Designing a minibinder for a PaaI family thioesterase

The target is a PaaI family thioesterase from Nocardioides.

Target sequence: MTSTPTAPTRYAVDLDAGHRAAVLDLVDATHRLNLAVATTDLDEATLLRARTVLDDLATELGERRRDRVVRVGFEAPGIARAAGLPYRICAMNPWGVPLEVEFGTDEAHATLVANALHEGPMDSVHGGVGAWLMDTMLGLIMQAQDQPAVTARLEIDYRARTPLDEPLTLHARVARREGRKTWIEGWIEHDGRRTLEATGLFVAVDRTRRA

Starting binder sequence: GFFFSNRTERSKKADELYDKHIAKYNKMKRKVEKKLEDGDLTEDELKEAEKEAKKELEKELKDSDDPIEKRILKAAIPALERMFKRLAKENFDD

Predicted complex (target, then binder):
């Protein structure tokens, strides 16, 4: 079990709707760019030009920076769940895998088509990407139920290869609660078969310290 | 689609309303957090800030004619109460 966490980093979320939409569109474009970069077979001269354009863009975007990445705050998933709305996780994260998560009673699910960026073994989702997806789904249930908690353990069983470029469903459900502990099961399915299964143990935090 | 292709018009409207109200919620939260960080709120003043914020959400809920917006606002009120309870514990409990 991890120690009691320090006080959480404050969220700096003050974007108006137009600014937020622009950030979401930019992140989406970045995902498309990353896939293009990973799979392009264009000539060397074109790649060198692309690098120069990207260096210039990175300089421009870095001209004025926030102290922290844009975050939606701890309460956002719980509000979505209680309102009966899906929650879009990682929508503002140029590295992560965006998911639209739907909540039920003590459960959550999402769909995904993985691509070349997520490859580990040939034509298959990397085992670490699978684990990241599970950790994300399982932890989200705790946050959506307004339960501050830390992950004490995540266990993964790899049952079969998880294919790229095909529809996947991701699932999470609370399996057991005991005192301060919550066990959440997760799995990835392809064509009705579970390719990956997970169990996470989460422990409630009852207070934090100020740094 | 890779991610969220084929979204309905109603789903897009729901996303816009959700994002709008989450942004407002987080702006209010950050304002309170900054005052706590600066030492500018007592525990009693934090309780009064909660009452004022809840009153504003309840007014918006009463004034809204959109059923999706009403669901979001109804969800936000209990979330606000729990958030203020956590802030009180983090700042005034040892």
């Amino acid at each position: 079990m991890t120690s009691t966490p320090t006080a959480p980093t404050r969220y700096a979320v003050d974007l108006d709707a137009g600014h937020r939409a622009a950030v979401l569109d930019l992140v989406d474009a970045t995902h498309r760019l990353n896939l293009a970069v990973a799979t392009t077979d264009l000539d060397e001269a074109t790649l060198l030009r692309a690098r120069t354009v990207l260096d210039d863009l990175a300089t421009e975007l870095g001209e004025r920076r926030r102290d922290r990445v844009v975050r939606v705050g701890f309460e956002a998933p719980g509000i979505a769940r209680a309102a009966g709305l899906p929650y879009r996780i990682c929508a503002m994260n140029p590295w992560g895998v965006p998911l639209e998560v739907e909540f039920g009673t003590d459960e959550a699910h999402a769909t995904l088509v993985a691509n070349a960026l997520h490859e580990g073994p040939m034509d298959s989702v990397h085992g670490g990407v699978g684990a990241w997806l599970m950790d994300t789904m399982l932890g989200l249930i705790m946050q959506a139920q307004d339960q501050p908690a830390v992950t004490a353990r995540l266990e993964i069983d790899y049952r079969a290869r998880t294919p790229l470029d095909e529809p996947l469903t991701l699932h999470a459900r609370v399996a057991r609660r005991e005192g301060r502990k919550t066990w959440i099961e997760g799995w990835i399915e392809h064509d009705g078969r579970r390719t990956l299964e997970a169990t996470g143990l989460f422990v409630a935090v009852d207070r934090t310290r100020r740094a | 689609g890779f991610f969220f292709s084929n979204r309905t018009e109603r789903s897009k409207k729901a996303d816009e309303l959700y994002d709008k109200h989450i942004a407002k919620y987080n702006k209010m939260k950050r304002k309170v957090e900054k005052k706590l960080e600066d030492g500018d709120l007592t525990e009693d003043e934090l309780k009064e800030a909660e009452k004022e914020a809840k009153k504003e959400l309840e007014k918006e809920l009463k004034d809204s004619d959109d059923p999706i917006e009403k669901r979001i606002l109804k969800a936000a009120i209990p979330a606000l109460e729990r958030m203020f309870k956590r802030l009180a514990k983090e700042n005034f409990d040892d």

All structures and binding outcomes here are computed predictions, not measurements.

Would one expect the binder variant with Y18→I, K29→I and E33→D to bind less well than the starting design? Yes, much weaker binding is predicted. The smaller I18 still reaches target A80 and L85 but loses the ring's contacts with target A76 and Y87. I29 gives up a salt bridge to target E75, while position 33 only grazes the target in either form. Both losses may contribute, and the starting design remains the baseline, the best design so far.

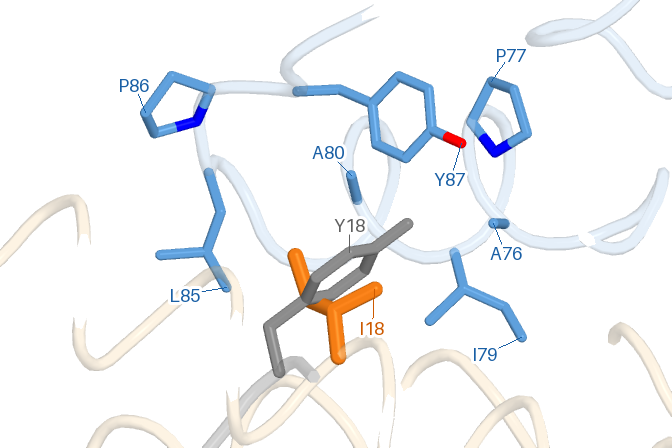
Binder Y18→I is shown near target A76, A80, L85 and Y87, with the old side chain gray, the new one orange and target residues blue. Dashes in these pictures mark polar contacts in a single prediction; the text follows the consensus of the predictions, so the two can differ.

Does the variant with K27→R, M83→F and D94→E enhance binding? No, it sharply reduces predicted binding. R27 gains a salt bridge to target D14, but F83 loses most of methionine's contact with target E75, and position 94 stays free. The binder also shifts, parting its E37 from target R10. A rigid ring may fit poorly where flexible methionine sat.

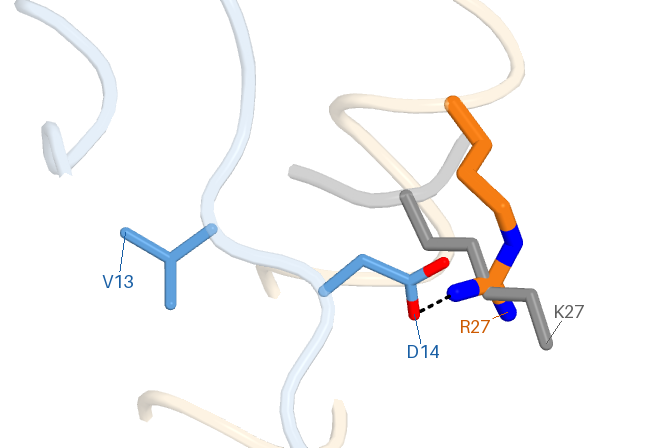
Binder K27→R is shown with target V13 and D14.

Would the variant with F3→Y, I22→Y and E37→G bind more weakly than the baseline, or more strongly? Far more weakly, the prediction says. Y3 gains a hydrogen bond to target H118 and Y22 one to the backbone of target G73, yet position 22 no longer rests against target I79. G37 loses the salt bridge to target R10 and may loosen its helix. The new hydrogen bonds apparently cannot compensate.

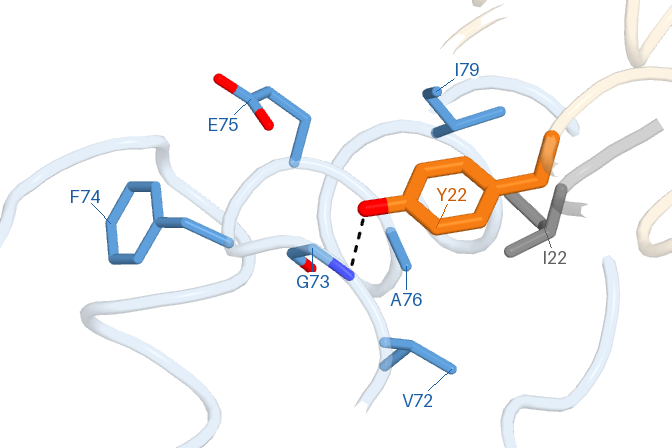
Binder I22→Y is shown with target V72, G73, A76 and I79.

Are Y18→F, K20→E and E37→D bad news for binding? No, they are good news: predicted binding improves, and all three swaps enter the baseline. Lacking a hydroxyl, F18 gives up the hydrogen bond to the backbone of target A76 and nestles among target A76, I79, A80 and Y87, a largely nonpolar patch that plausibly suits it. D37 pairs with target R210 as well as R10, and E20 brushes target R20. No swap can be credited alone.

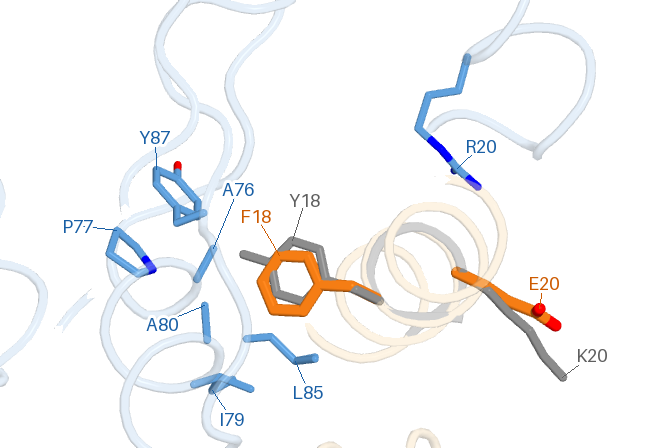
Binder Y18→F and K20→E are shown with target R20, A76, I79, A80 and Y87.

What do F18→W, I68→V and I72→T do to the strength of the complex? They weaken it greatly in the model. As the binder shifts, W18 leaves target I79, A80 and Y87 for target R20 and V72, suggesting that it is too large for phenylalanine's place. V68 keeps its contact with target L85, but the smaller, polar T72 hardly reaches that leucine.

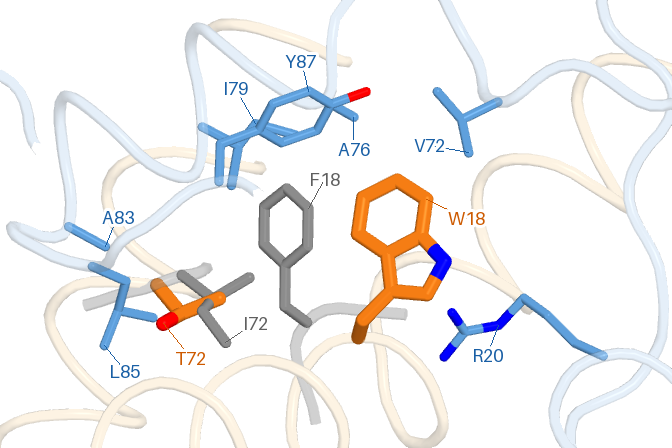
Binder F18→W and I72→T are shown with target R20, V72, A76, I79 and L85.

Would one anticipate poorer binding with E20→D, K27→L and I72→W? Yes, far poorer binding is predicted. D20 and L27 only skim the target. W72 touches target I79 as well as L85, but the binder moves and its F18 loses target I79 and Y87. The extra bulk at binder position 72 may crowd F18 off its patch.

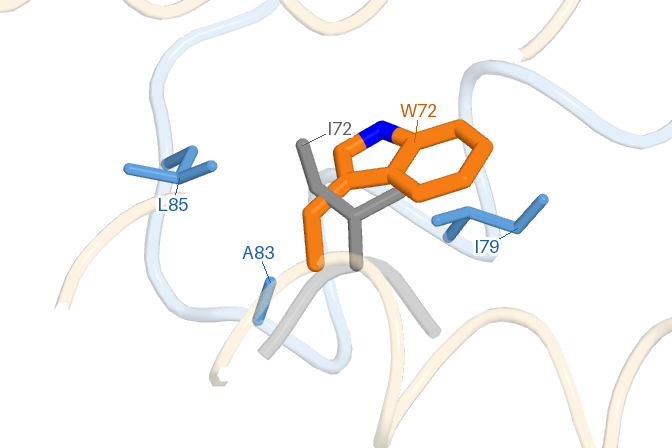
Binder I72→W is shown with target I79, A83 and L85.

Does the variant with A79→Q, R82→T and R86→L improve binding? No, it reduces predicted binding. Q79 adds a hydrogen bond to target D146, but T82 and L86 make no lasting contact. Both arginines had formed salt bridges to target D146, and R86 another to target E75, so leaving these acids without those partners is the likely cost.

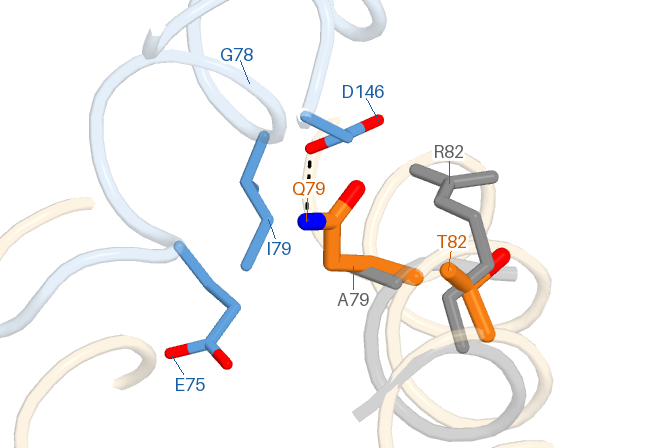
Binder A79→Q and R82→T are shown with target E75, I79 and D146.

Would R30→K, A76→V and A79→Y make the binder hold more weakly or more strongly? Probably neither, as predicted binding is roughly equal. Binder V76 and Y79 both lie against target I79, and Y79 forms a hydrogen bond to the backbone of target G78. Meanwhile K30 loses the salt bridge to target D14, and the binder shifts, separating its Y25 from target I79. Gains and losses seem to cancel, and the baseline stays.

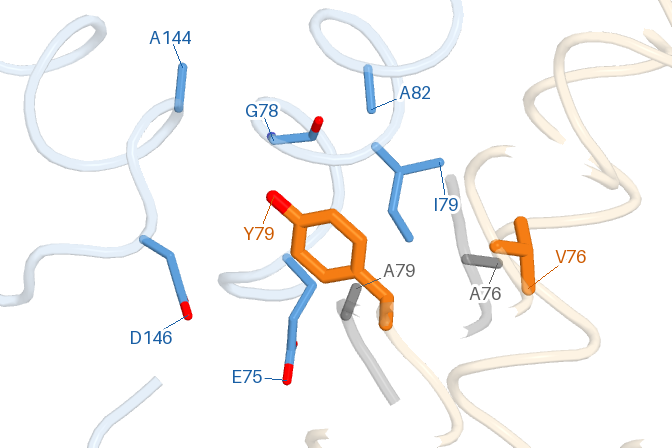
Binder A79→Y and A76→V are shown with target E75, G78 and I79.

Is the binder variant with F18→Y, K27→L and A76→D bad news? Yes, predicted binding falls steeply. Y18 regains its hydrogen bond to the backbone of target A76 but loses target I79, while L27 still touches target D14. D76 makes little contact, though it puts a charge beside the nonpolar target I79. Added polarity around this patch is a plausible cause.

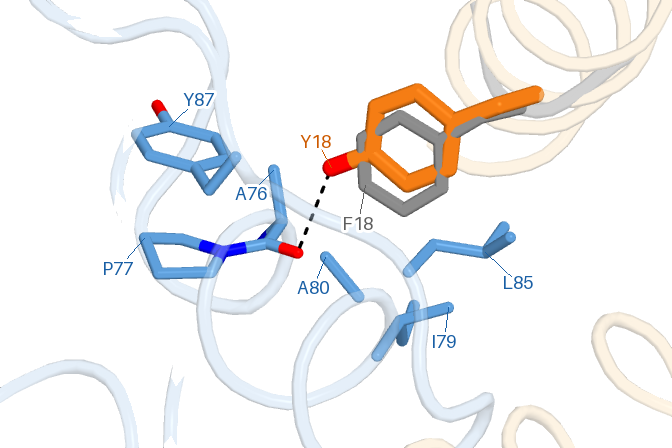
Binder F18→Y is shown with target A76, I79, A80, L85 and Y87.

How do A23→T, K29→E and E33→N affect the strength of the complex? They are predicted to weaken it. E29 replaces a salt bridge to target E75 with two neighboring negative charges, the likeliest explanation. N33 also loosens its contact with target R10, and binder R86 loses its bridge to target D146. Position 23 stays at the margin.

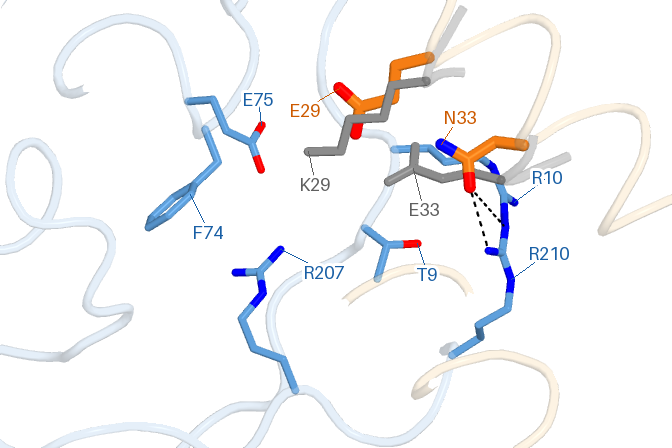
Binder K29→E and E33→N are shown with target R10, E75 and R210.

Would one expect the variant with E20→R, E33→M and D37→E to bind less well? No, comparable binding is expected, and the baseline is unchanged. The binder shifts, and none of the new side chains holds a steady contact. Even the salt bridges from position 37 to target R10 and R210 disappear. The contacts do not explain the tie, though it suggests these bridges matter little.

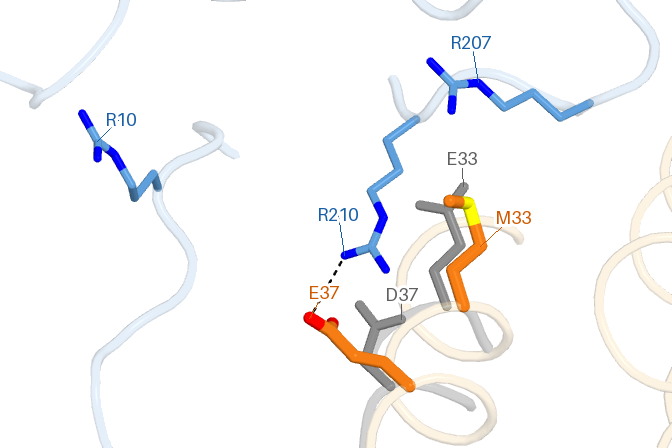
Binder E33→M and D37→E are shown with target R10, R207 and R210.

Does the variant with Y25→F, N26→D and K27→M enhance binding? Yes, it enhances predicted binding and becomes the baseline. F25 keeps the ring's contacts with target E75 and I79. D26 gains a salt bridge to target R20 and moves its hydrogen bond from the backbone of target V72 to that of G73, though it sits near the like charge of target E75. M27 lies along target D14, L15 and D16, where lysine met only D14. The new bridge and the broader packing may both help.

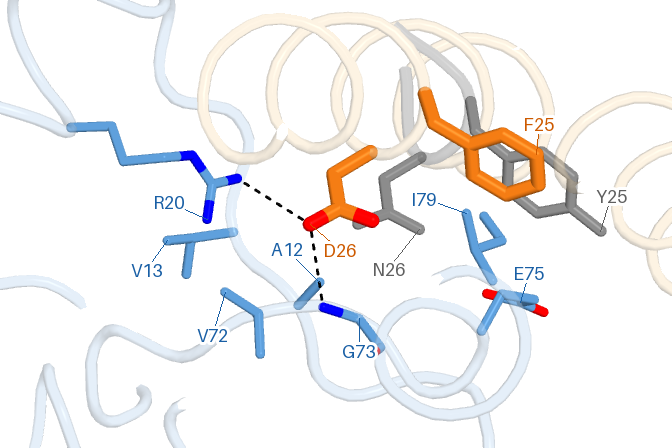
Binder N26→D and Y25→F are shown with target R20, V72, G73, E75 and I79.

Would the variant with E9→K, E20→V and K29→H bind more weakly or more strongly? More weakly, by the prediction. Position 9 stays clear of the target, and V20 touches target A17 as glutamate did. H29, shorter and mostly uncharged, loses the salt bridge to target E75 and the hydrogen bond to the backbone of target T9, making it the main suspect.

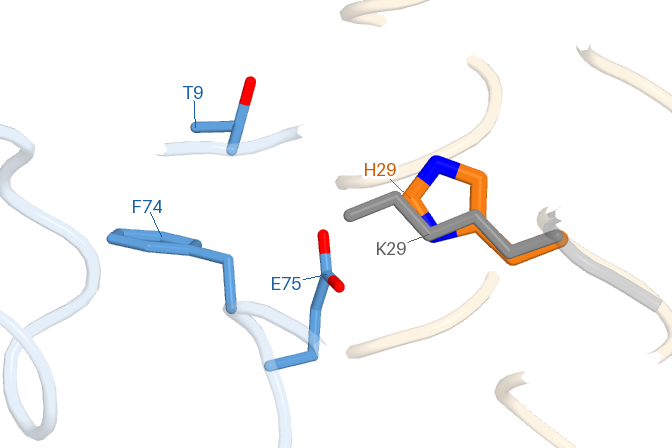
Binder K29→H is shown with target T9, F74 and E75.

Are E9→A, A76→M and D94→N bad news for the binder? They are neither good nor bad in the model, and are not carried forward. M76 settles against target I79, N94 drops a salt bridge to target R210, and position 9 remains out of contact. These effects may be small or may offset each other.

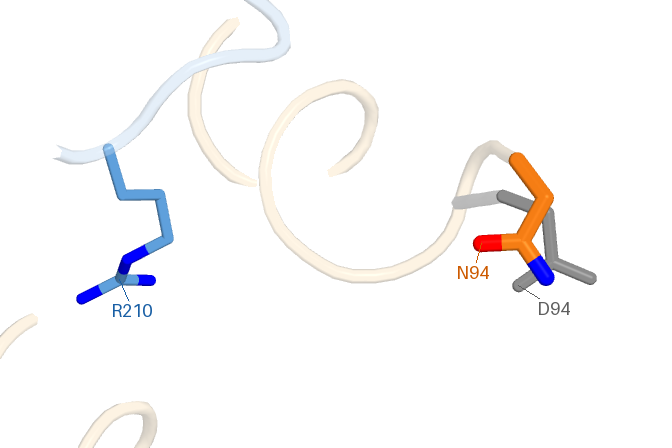
Binder D94→N is shown with target R210.

What do D19→N, I22→F and K29→R do to the strength of the complex? They lower its computed strength. N19 touches target R20 and L24, but both it and binder D15 lose salt bridges to target R88. R29 keeps the bridge to target E75 without lysine's hydrogen bond to target T9. F22 spreads onto target V72, G73 and E75, which apparently does not repay these losses.

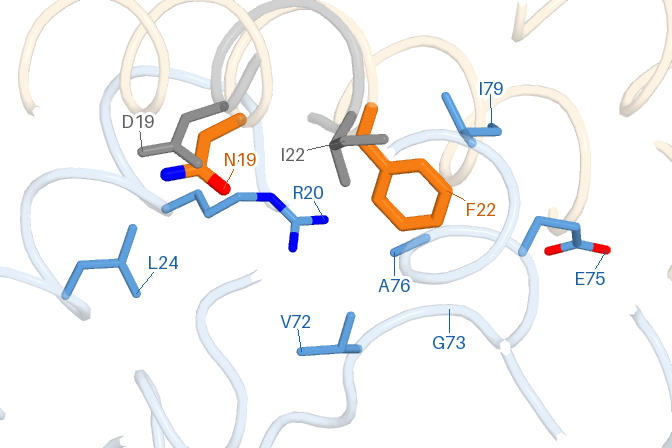
Binder I22→F and D19→N are shown with target R20, L24, V72, E75 and I79.

Would one anticipate weaker binding with T8→M, E33→I and M83→Q? Yes, weaker binding is predicted. Position 8 stays off the target, I33 trades a salt bridge to target R10 for contact with target R209, and Q83 scarcely reaches target E75. The binder also shifts. Since an earlier variant tolerates losing E33, the swap at 83 seems the likelier cause.

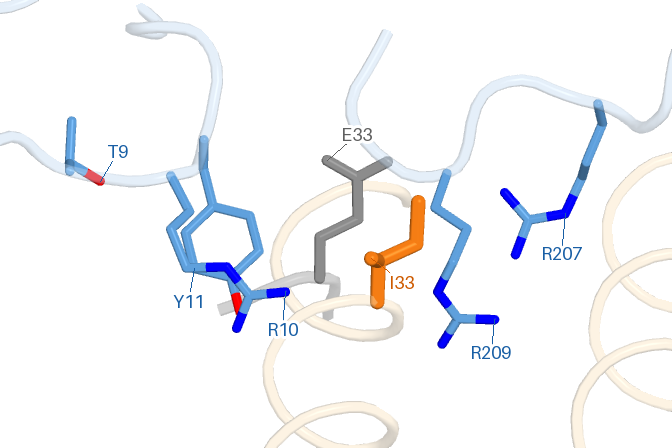
Binder E33→I is shown with target R10, Y11 and R209.

Does the variant with F4→W, M27→Y and D93→E improve binding? No, predicted binding is about the same, and the baseline stands. With the binder repositioned, W4 meets target P98 instead of P167, Y27 retains only target D14, and position 93 loses its backbone hydrogen bond to target R210. A new salt bridge between binder R30 and target D14 may compensate.

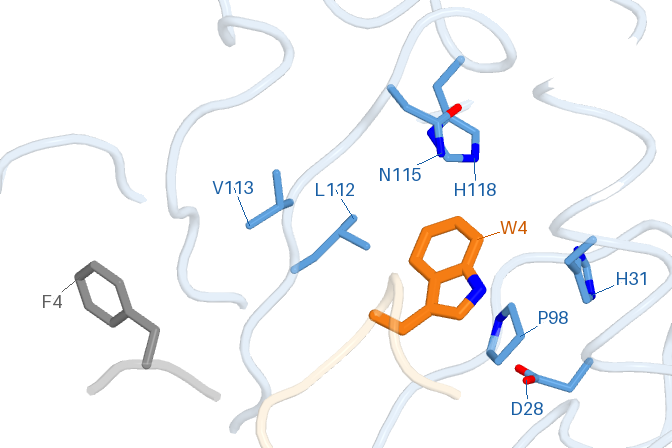
Binder F4→W is shown near target H31, P98 and H118, with the old binder laid onto the new pose.

Would the variant with T8→N, F25→S and R71→F bind more weakly or more strongly? Much more weakly, the prediction says. The binder cannot be placed reliably, so its new contacts are unknown. In the baseline, T8 is free, F25 covers target E75 and I79, and R71 forms a hydrogen bond to the backbone of target A83. Losing the ring at 25, the arginine at 71 or both could explain the drop.

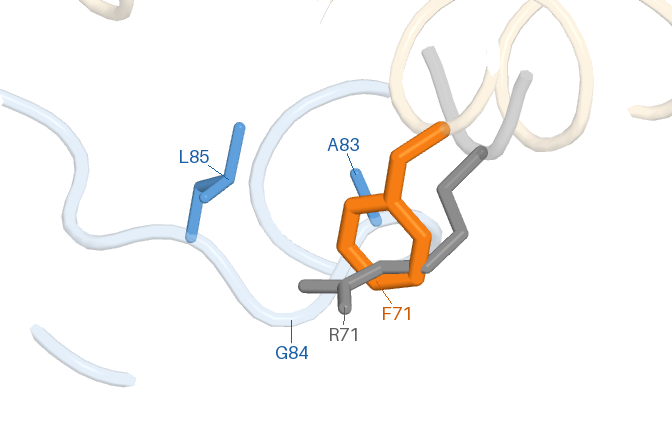
Binder R71→F is shown with target A83, G84 and L85.

The best design overall carries Y18→F, K20→E, Y25→F, N26→D, K27→M and E37→D. It is predicted to bind far better than the start, with a confidently modelled interface.

Final binder sequence: GFFFSNRTERSKKADELFDEHIAKFDMMKRKVEKKLDDGDLTEDELKEAEKEAKKELEKELKDSDDPIEKRILKAAIPALERMFKRLAKENFDD

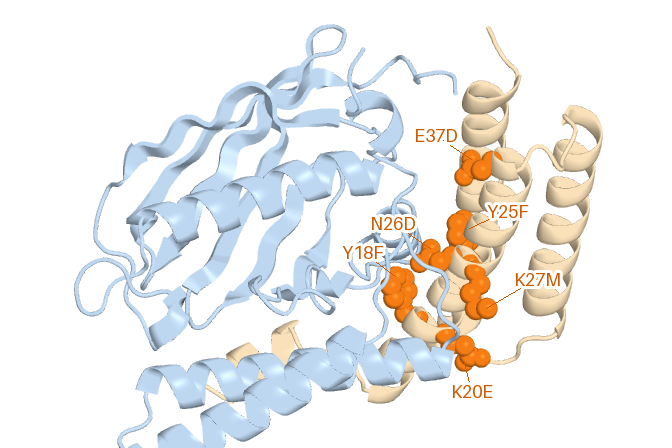
The whole final complex is shown with the target pale blue, the binder pale orange and the side chains that differ from the start as orange spheres.

What does this target want from a binder? Because the swaps come in groups, preferences at single positions are inferences. The predictions favor a well-fitted nonpolar face over target A76, I79, A80, L85 and Y87, supplied by two binder helices: phenylalanine at 18, an aromatic ring at 25, and isoleucine at 22 and 72. Around it they favor complementary charges, with binder K29, R82 and R86 facing target E75 and D146, and binder D15, D19 and D26 facing target R88 and R20. Binder R71 and M83 also appear worth keeping, and methionine suits position 27.

The predictions disfavor variants with tryptophan at binder position 18 or 72, an aromatic ring at 22, a small polar residue at 25 or 72, an acid at 76, or any of the tested replacements for K29. They are more forgiving of larger, mostly nonpolar side chains at binder positions 76 and 79, and of losing outlying salt bridges to target R10 and R210. Extra contacts seem to offer little when they disturb the central nonpolar fit or the charge pairs around it.